# Fitting a minibinder to pyridoxamine 5'-phosphate oxidase

A methionine on a strand of pyridoxamine 5'-phosphate oxidase from Streptomycetaceae offers a binder a flexible, nonpolar surface. The starting design, an 83-residue minibinder, lays its first helix across that methionine and nearby strands, while a loop and a second helix cover more of the site.

Target sequence: MTASFHQTASPTEQLGRQEALALLGSVPIGRLVFSHQALPAVRPVNHVLLDDFVVIRAHHGAALLGPARDGAVVAYEADAFDVERRTGWSVVVTGAARIVTDPRLRRRYRDAVEPWVGGGMTHVVSIGLDMVTGFRIHPRPGG

Starting binder: MSREAKRDLRAMIRLLRKAMSQPQGVVVKHIVVGLIRDHLAMNFVDDEAITRKLEEAERVIPYDAARAERIGEELIALLKRYL

Structure prediction before any mutation:
Amino acid sequence: MTASFHQTASPTEQLGRQEALALLGSVPIGRLVFSHQALPAVRPVNHVLLDDFVVIRAHHGAALLGPARDGAVVAYEADAFDVERRTGWSVVVTGAARIVTDPRLRRRYRDAVEPWVGGGMTHVVSIGLDMVTGFRIHPRPGG
Amino acid sequence: MSREAKRDLRAMIRLLRKAMSQPQGVVVKHIVVGLIRDHLAMNFVDDEAITRKLEEAERVIPYDAARAERIGEELIALLKRYL
């Protein structure tokens, strides 16, 4: 009974860096993964790719600002899946998070990120693109 | 290793040093250790000393940040042999 899933599985492909970043930049929302009080934390956020960074905004008091003050390593994931076709992709960036403190750069980055929930998103955080990994699930041919 | 694989290994070494030097961040430390393990497997590196050090890191990361940082530096030294 165990072999049937192997025979019906959609083929997957590991993404190269350039294609993964293009996909990450094509969607407006991802998930920041970081440690908060020794526990894993996951926060959906709006992002853009700018100047070789993932750029996000955060409200004052957001937990993600702790790691960003310390330059901590975080992971950032974005994806798009078509559940009916069982296709899609997922990309993870692993890199250092930093608060953007230069006033000119902060303003430019803030203006590039349009949050879906308004108000209070005054902090800008950049995430380095040190490692970029990802996969794509392709449609099965004819079936 | 290819030139691209060595570039990625350098990036992972930087990430490992940064992650293991932090007093918290157990999940992120495990993520970086996992990236390294997967990278070596994809490039067919079968090195017993590195494998033992990765396993040691995984055991220690939840319990002893200072020891994990020392293990990270030892692992980095081993990894640099492939650059």
């Amino acid at each position: 009974m165990t072999a049937s899933f192997h025979q019906t599985a959609s083929p997957t492909e590991q993404l190269g860096r350039q294609e993964a970043l293009a996909l990450l930049g094509s969607v407006p929302i991802g998930r920041l993964v970081f440690s908060h009080q020794a526990l894993p934390a996951v926060r959906p956020v709006n992002h853009v790719l700018l100047d070789d960074f993932v750029v996000i905004r955060a409200h004052h008091g957001a937990a993600l600002l702790g790691p960003a003050r310390d330059g901590a390593v975080v992971a950032y994931e974005a994806d798009a899946f078509d559940v009916e076709r069982r296709t899609g992709w997922s990309v993870v960036v692993t890199g250092a998070a930093r608060i953007v403190t230069d006033p000119r750069l902060r303003r430019r980055y803030r203006d590039a990120v349009e949050p879906w929930v308004g108000g209070g998103m005054t902090h800008v955080v950049s995430i380095g693109l040190d490692m970029v990994t990802g996969f794509r699930i392709h449609p099965r041919p004819g079936g | 290793m290819s030139r691209e694989a060595k570039r990625d290994l350098r990036a992972m070494i930087r990430l490992l040093r940064k992650a293991m030097s932090q007093p918290q961040g157990v999940v992120v430390k495990h993520i970086v250790v996992g990236l390294i393990r997967d990278h070596l497997a994809m490039n067919f590196v079968d090195d017993e000393a590195i494998t033992r050090k990765l396993e040691e890191a995984e055991r220690v990361i939840p319990y002893d940040a200072a020891r994990a940082e020392r293990i990270g530096e030892e692992l980095i030294a081993l990894l640099k042999r492939y650059l």

All structures and effects on binding described here are computed, not measured. Each mutant is made from the current lead, the best design so far, and compared with it.

## Helix 1 against the target's strands

What does M12L do in helix 1, where the binder's methionine rests against target M131? The mutant ranks better and becomes the current lead. L12 keeps that contact, although binder A11 loses its own with M131. Leucine is less flexible than methionine, so it may pack here at a smaller cost in freedom of movement.

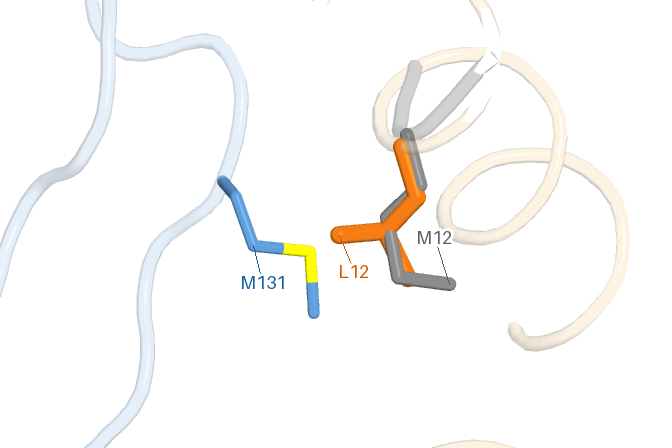
M12L beside target M131, with the old side chain gray, the new one orange and target residues blue. Here and below, any dashes link polar atoms that lie close in one sampled model; the description keeps to bonds found in a majority of the models.

Binder D8 also lies against target M131, so how does the nonpolar substitution D8V fare? It ranks far worse, and the binder cannot be placed reliably on the target. No contacts are available to explain this, though valine's branched side chain may suit the helix poorly, or the lost charge may matter.

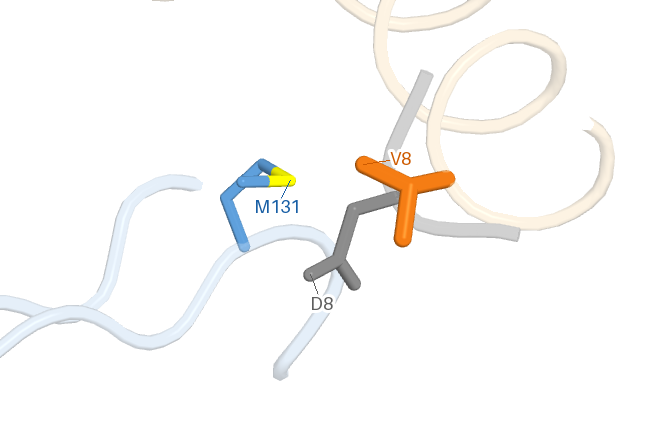
D8V, shown with target M131.

Farther along helix 1, A19 only grazes target V73, so what follows from A19V? The mutant is predicted to bind more weakly, even though V19 makes fuller contact with V73. The added bulk may crowd a spot where the helix runs close to the target.

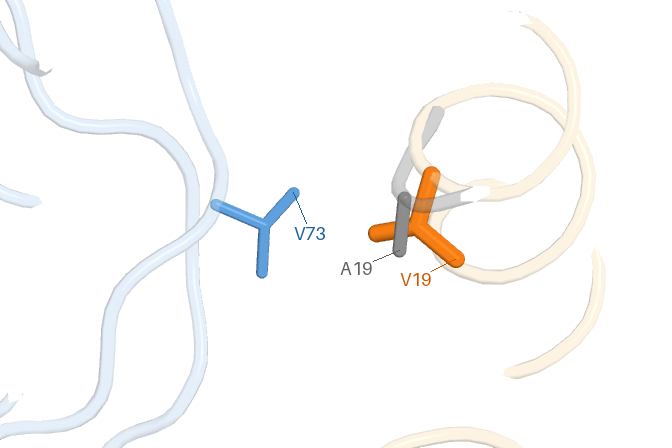
A19V next to target V73.

How does L12Y, which swaps the leucine on target M131 for an aromatic residue, compare with the current lead? It ranks far worse, with no dependable model of the complex. Tyrosine's broad, rigid ring is probably too large for the space leucine occupies.

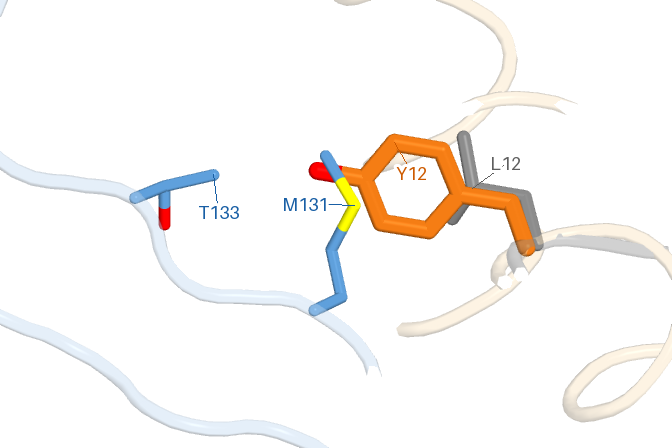
L12Y laid onto the earlier design's pose, with target M131 and T133.

What happens when A19E brings a charge to the alanine that brushes target V73? Predicted binding is far weaker, and no convincing bound arrangement emerges. Glutamate would likely need more room, and would have to shed water from its charged group beside a nonpolar side chain.

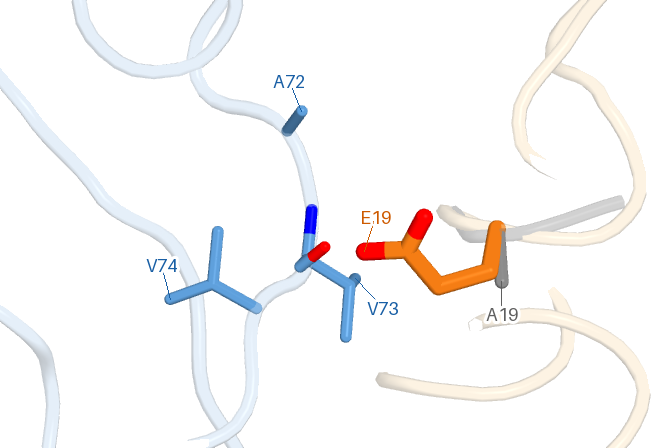
A19E overlaid on the earlier design's pose, near target A72, V73 and V74.

## In and around the binder's loop

Loop residue G25 makes only faint contact with target S35, so what is the effect of G25N? This mutant ranks better and is carried forward with L12. N25 hydrogen-bonds to target S35 and to the backbone of target V73. Elsewhere, binder Q22 gains hydrogen bonds to the target backbone at G71 and V73, binder R14 forms a salt bridge with target D130, and binder K18 loses contact with target A96. Asparagine's amide can both donate and accept hydrogen bonds, and it plausibly anchors the loop so that its neighbours engage too.

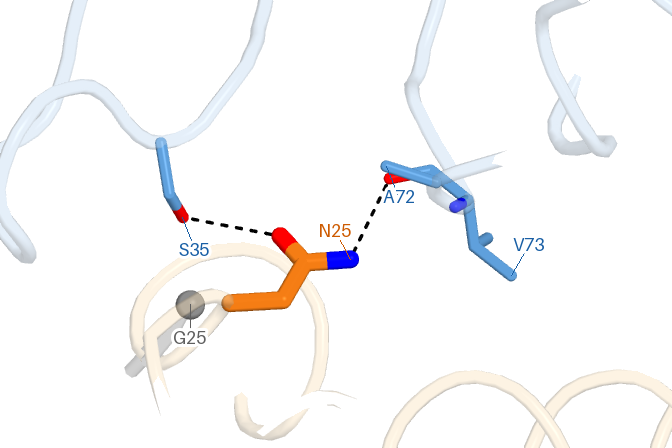
G25N with target S35, A72 and V73.

What comes of N25I, which puts a nonpolar side chain where the amide bonds to target S35 and V73? The mutant ranks far worse. I25 leans on S35 without those hydrogen bonds, binder Q22 loses its bonds to the target backbone, and binder A19 leaves V73. New contacts from binder A11 to target D130 and from binder L15 to target M131 apparently cannot replace the polar network.

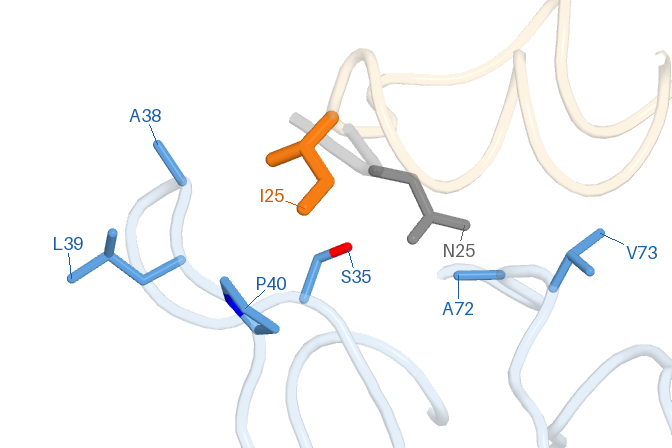
N25I among target S35, A38, L39, P40, A72 and V73.

Just before the loop, binder A19 now sits against target V73, so how does A19Y turn out? It is predicted to bind far more weakly, and its placement on the target is uncertain. Together with valine and glutamate, tyrosine suggests that this position has room for only a small side chain.

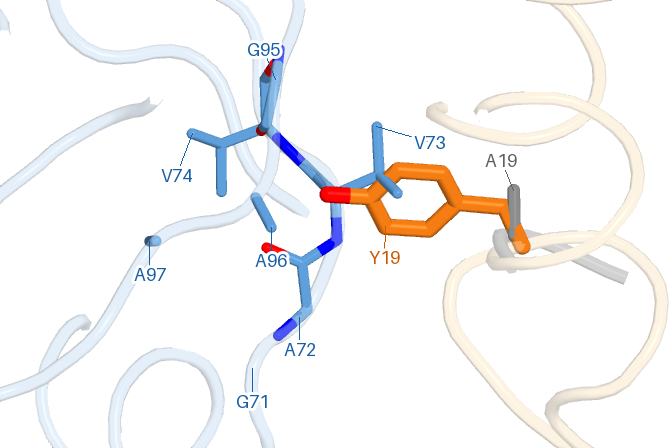
A19Y laid onto the earlier design's pose, with target G71 to V74 and G95 to A97.

## Helix 2 across the strands

In helix 2, V28 touches target V73, so what does lengthening it with V28M do? The mutant is predicted to bind more tightly and takes over as the current lead. M28 keeps V73 and extends to target V74 and A75, while binder V27 gains contact with target S35. The larger side chain seems to cover nonpolar surface beyond valine's reach.

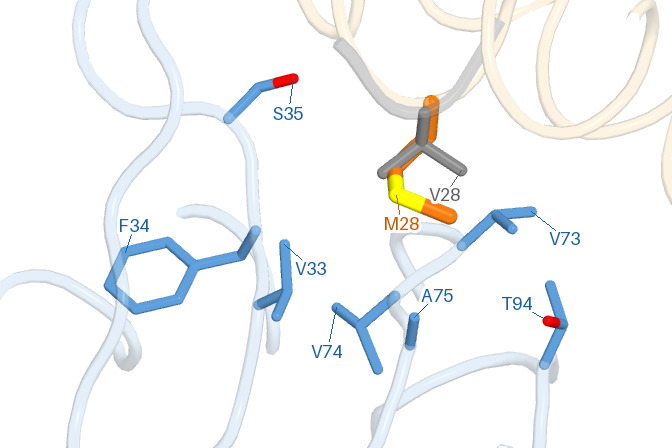
V28M facing target V33 to S35, V73 to A75 and T94.

And V32I, one turn along, where the binder's valine skims target V73 and T94? The ranking is about the same, so V32 stays. I32 makes only glancing contact with V73, suggesting that its extra carbon buries little new surface.

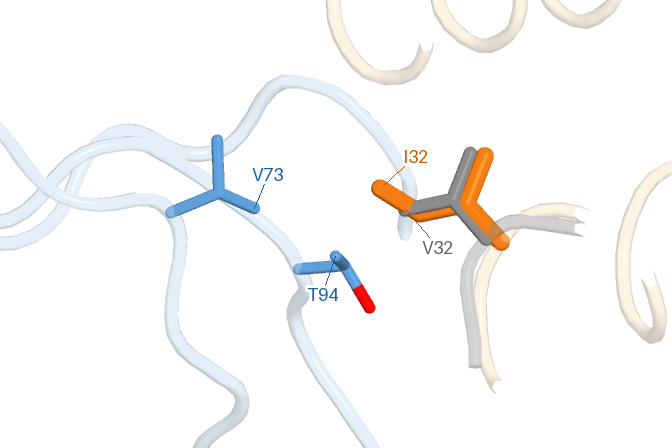
V32I near target V73 and T94.

Binder I31 has no consistent contact with the target, so what does I31H bring? It ranks better, and H31 joins the current lead. The histidine lies against target T94 and hydrogen-bonds to it, and binder M28 now also reaches target V33. Threonine carries both a hydroxyl and a methyl group, so a ring able to bond and pack is likely a good partner.

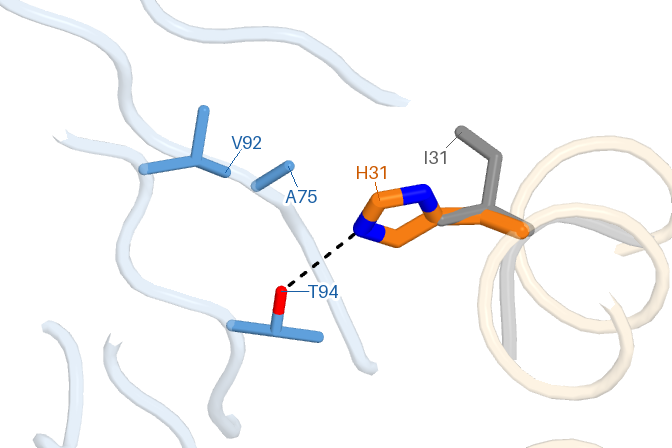
I31H with target A75, V92 and T94.

With binder M28 spread over target V33, V73, V74 and A75, how does M28I compare? Predicted binding is essentially unchanged, and the current lead keeps M28. I28 touches target F34, V73 and V74, and binder V26 gains a backbone hydrogen bond to target S35. Methionine and isoleucine both reach V74, which may help explain why either serves.

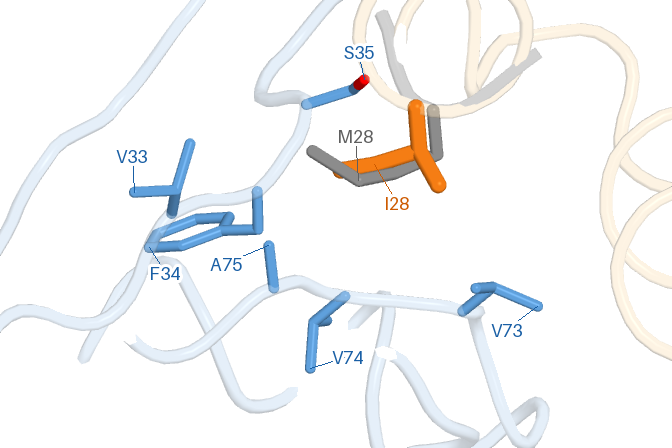
M28I beside target V33 to S35 and V73 to A75.

## The contacts at target S35 and M131

What does N25H do, exchanging the amide bonded to target S35 and V73 for a polar ring? The mutant ranks worse. H25 rests on target S35, P67 and A72 but lacks asparagine's hydrogen bonds. Binder Q22 switches from the backbone of target G71 and V73 to that of D70, binder V27 leaves S35, and binder A11 meets target D130. Polarity alone seems insufficient without asparagine's geometry.

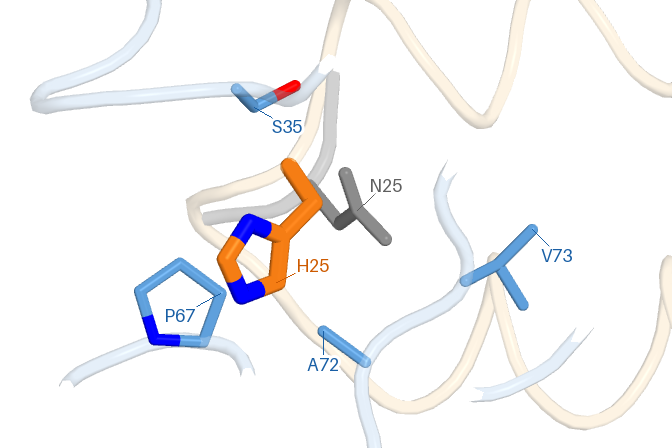
N25H with target S35, P67, A72 and V73.

In helix 1, how does L12F fare, replacing the leucine on target M131 with a ring that has no hydroxyl? It ranks far worse. F12 still touches M131, but binder R14 loses its salt bridge to target D130, and binder L15 loses target G95. Since tyrosine also fares badly, the likely cause is aromatic bulk displacing the helix.

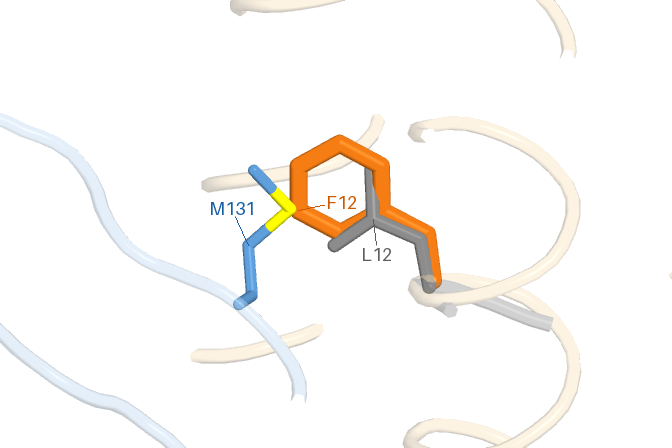
L12F against target M131.

What about N25L, a side chain shaped much like the asparagine that bonds to target S35 and V73? Binding is predicted to be weaker. L25 lies on target A72 and V73 without hydrogen bonds, binder Q22 again shifts to the backbone of target D70, and binder V27 loses S35. The similar shape points to the amide itself as what matters.

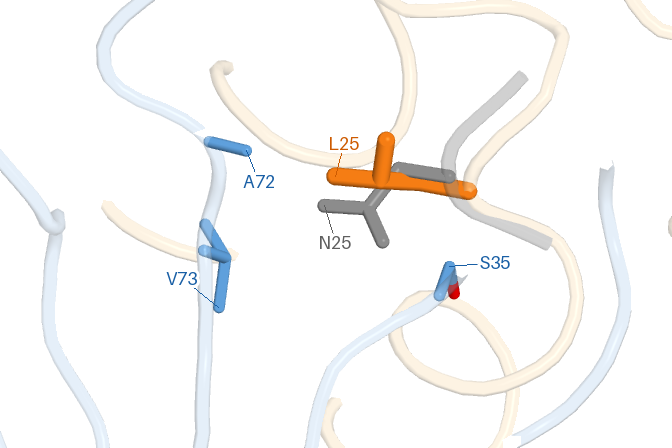
N25L near target S35, A72 and V73.

How does the flexible side chain of N25M do in place of that same asparagine at target S35 and V73? It ranks worse, so N25 remains. M25 touches target A72, binder Q22 trades its bonds to target G71 and V73 for the D70 backbone, and binder A19 leaves V73. Binder Q24 gains a backbone-to-backbone hydrogen bond with target A38, and binder A11 contacts target D130, but these apparently do not repay the loss of asparagine's network.

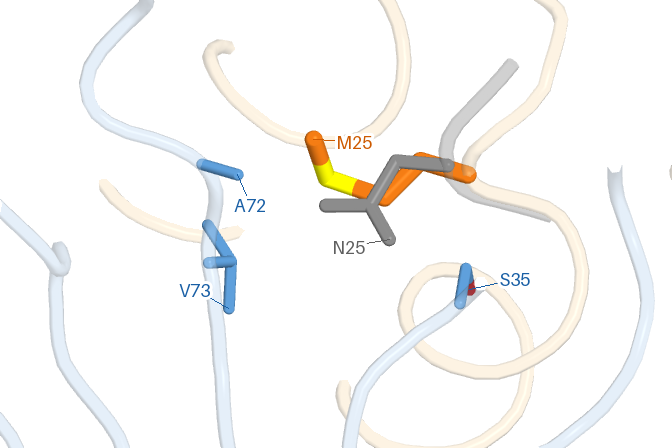
N25M alongside target S35, A72 and V73.

## The whole interface

The best design combines M12L, G25N, V28M and I31H. It ranks far better than the start, and its interface is predicted with confidence.

Final binder: MSREAKRDLRALIRLLRKAMSQPQNVVMKHHVVGLIRDHLAMNFVDDEAITRKLEEAERVIPYDAARAERIGEELIALLKRYL

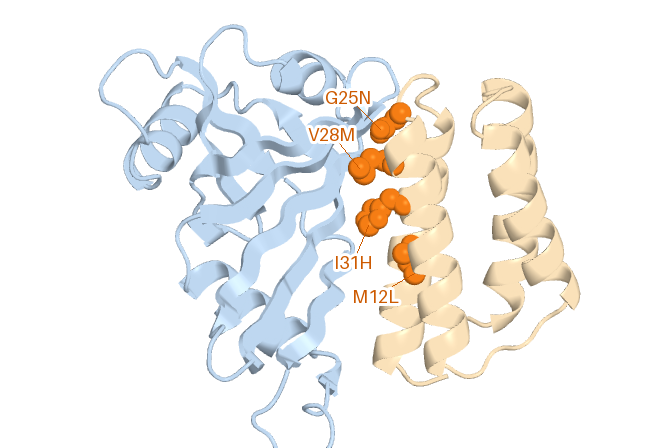
The final complex, with the target pale blue, the binder pale orange and the side chains that differ from the start as orange spheres.

In the binder's helix 1, the predictions favor leucine at 12 against target M131, aspartate over valine at 8, and a small alanine at 19 beside target V73. Binder L15 covers target V73, T94 and G95, and binder R14 pairs with target D130, though neither position is varied here.

In the loop, they favor asparagine at 25, bonded to target S35 and the V73 backbone, with binder Q22 holding the target backbone nearby. In helix 2, they favor methionine or isoleucine at 28 over target V73 and V74, and histidine at 31 against target T94, while position 32 accepts valine or isoleucine. The choices to avoid, by these predictions, are aromatic rings at 12, side chains larger than alanine at 19, valine at 8, and replacements at 25 that give up hydrogen bonds for packing.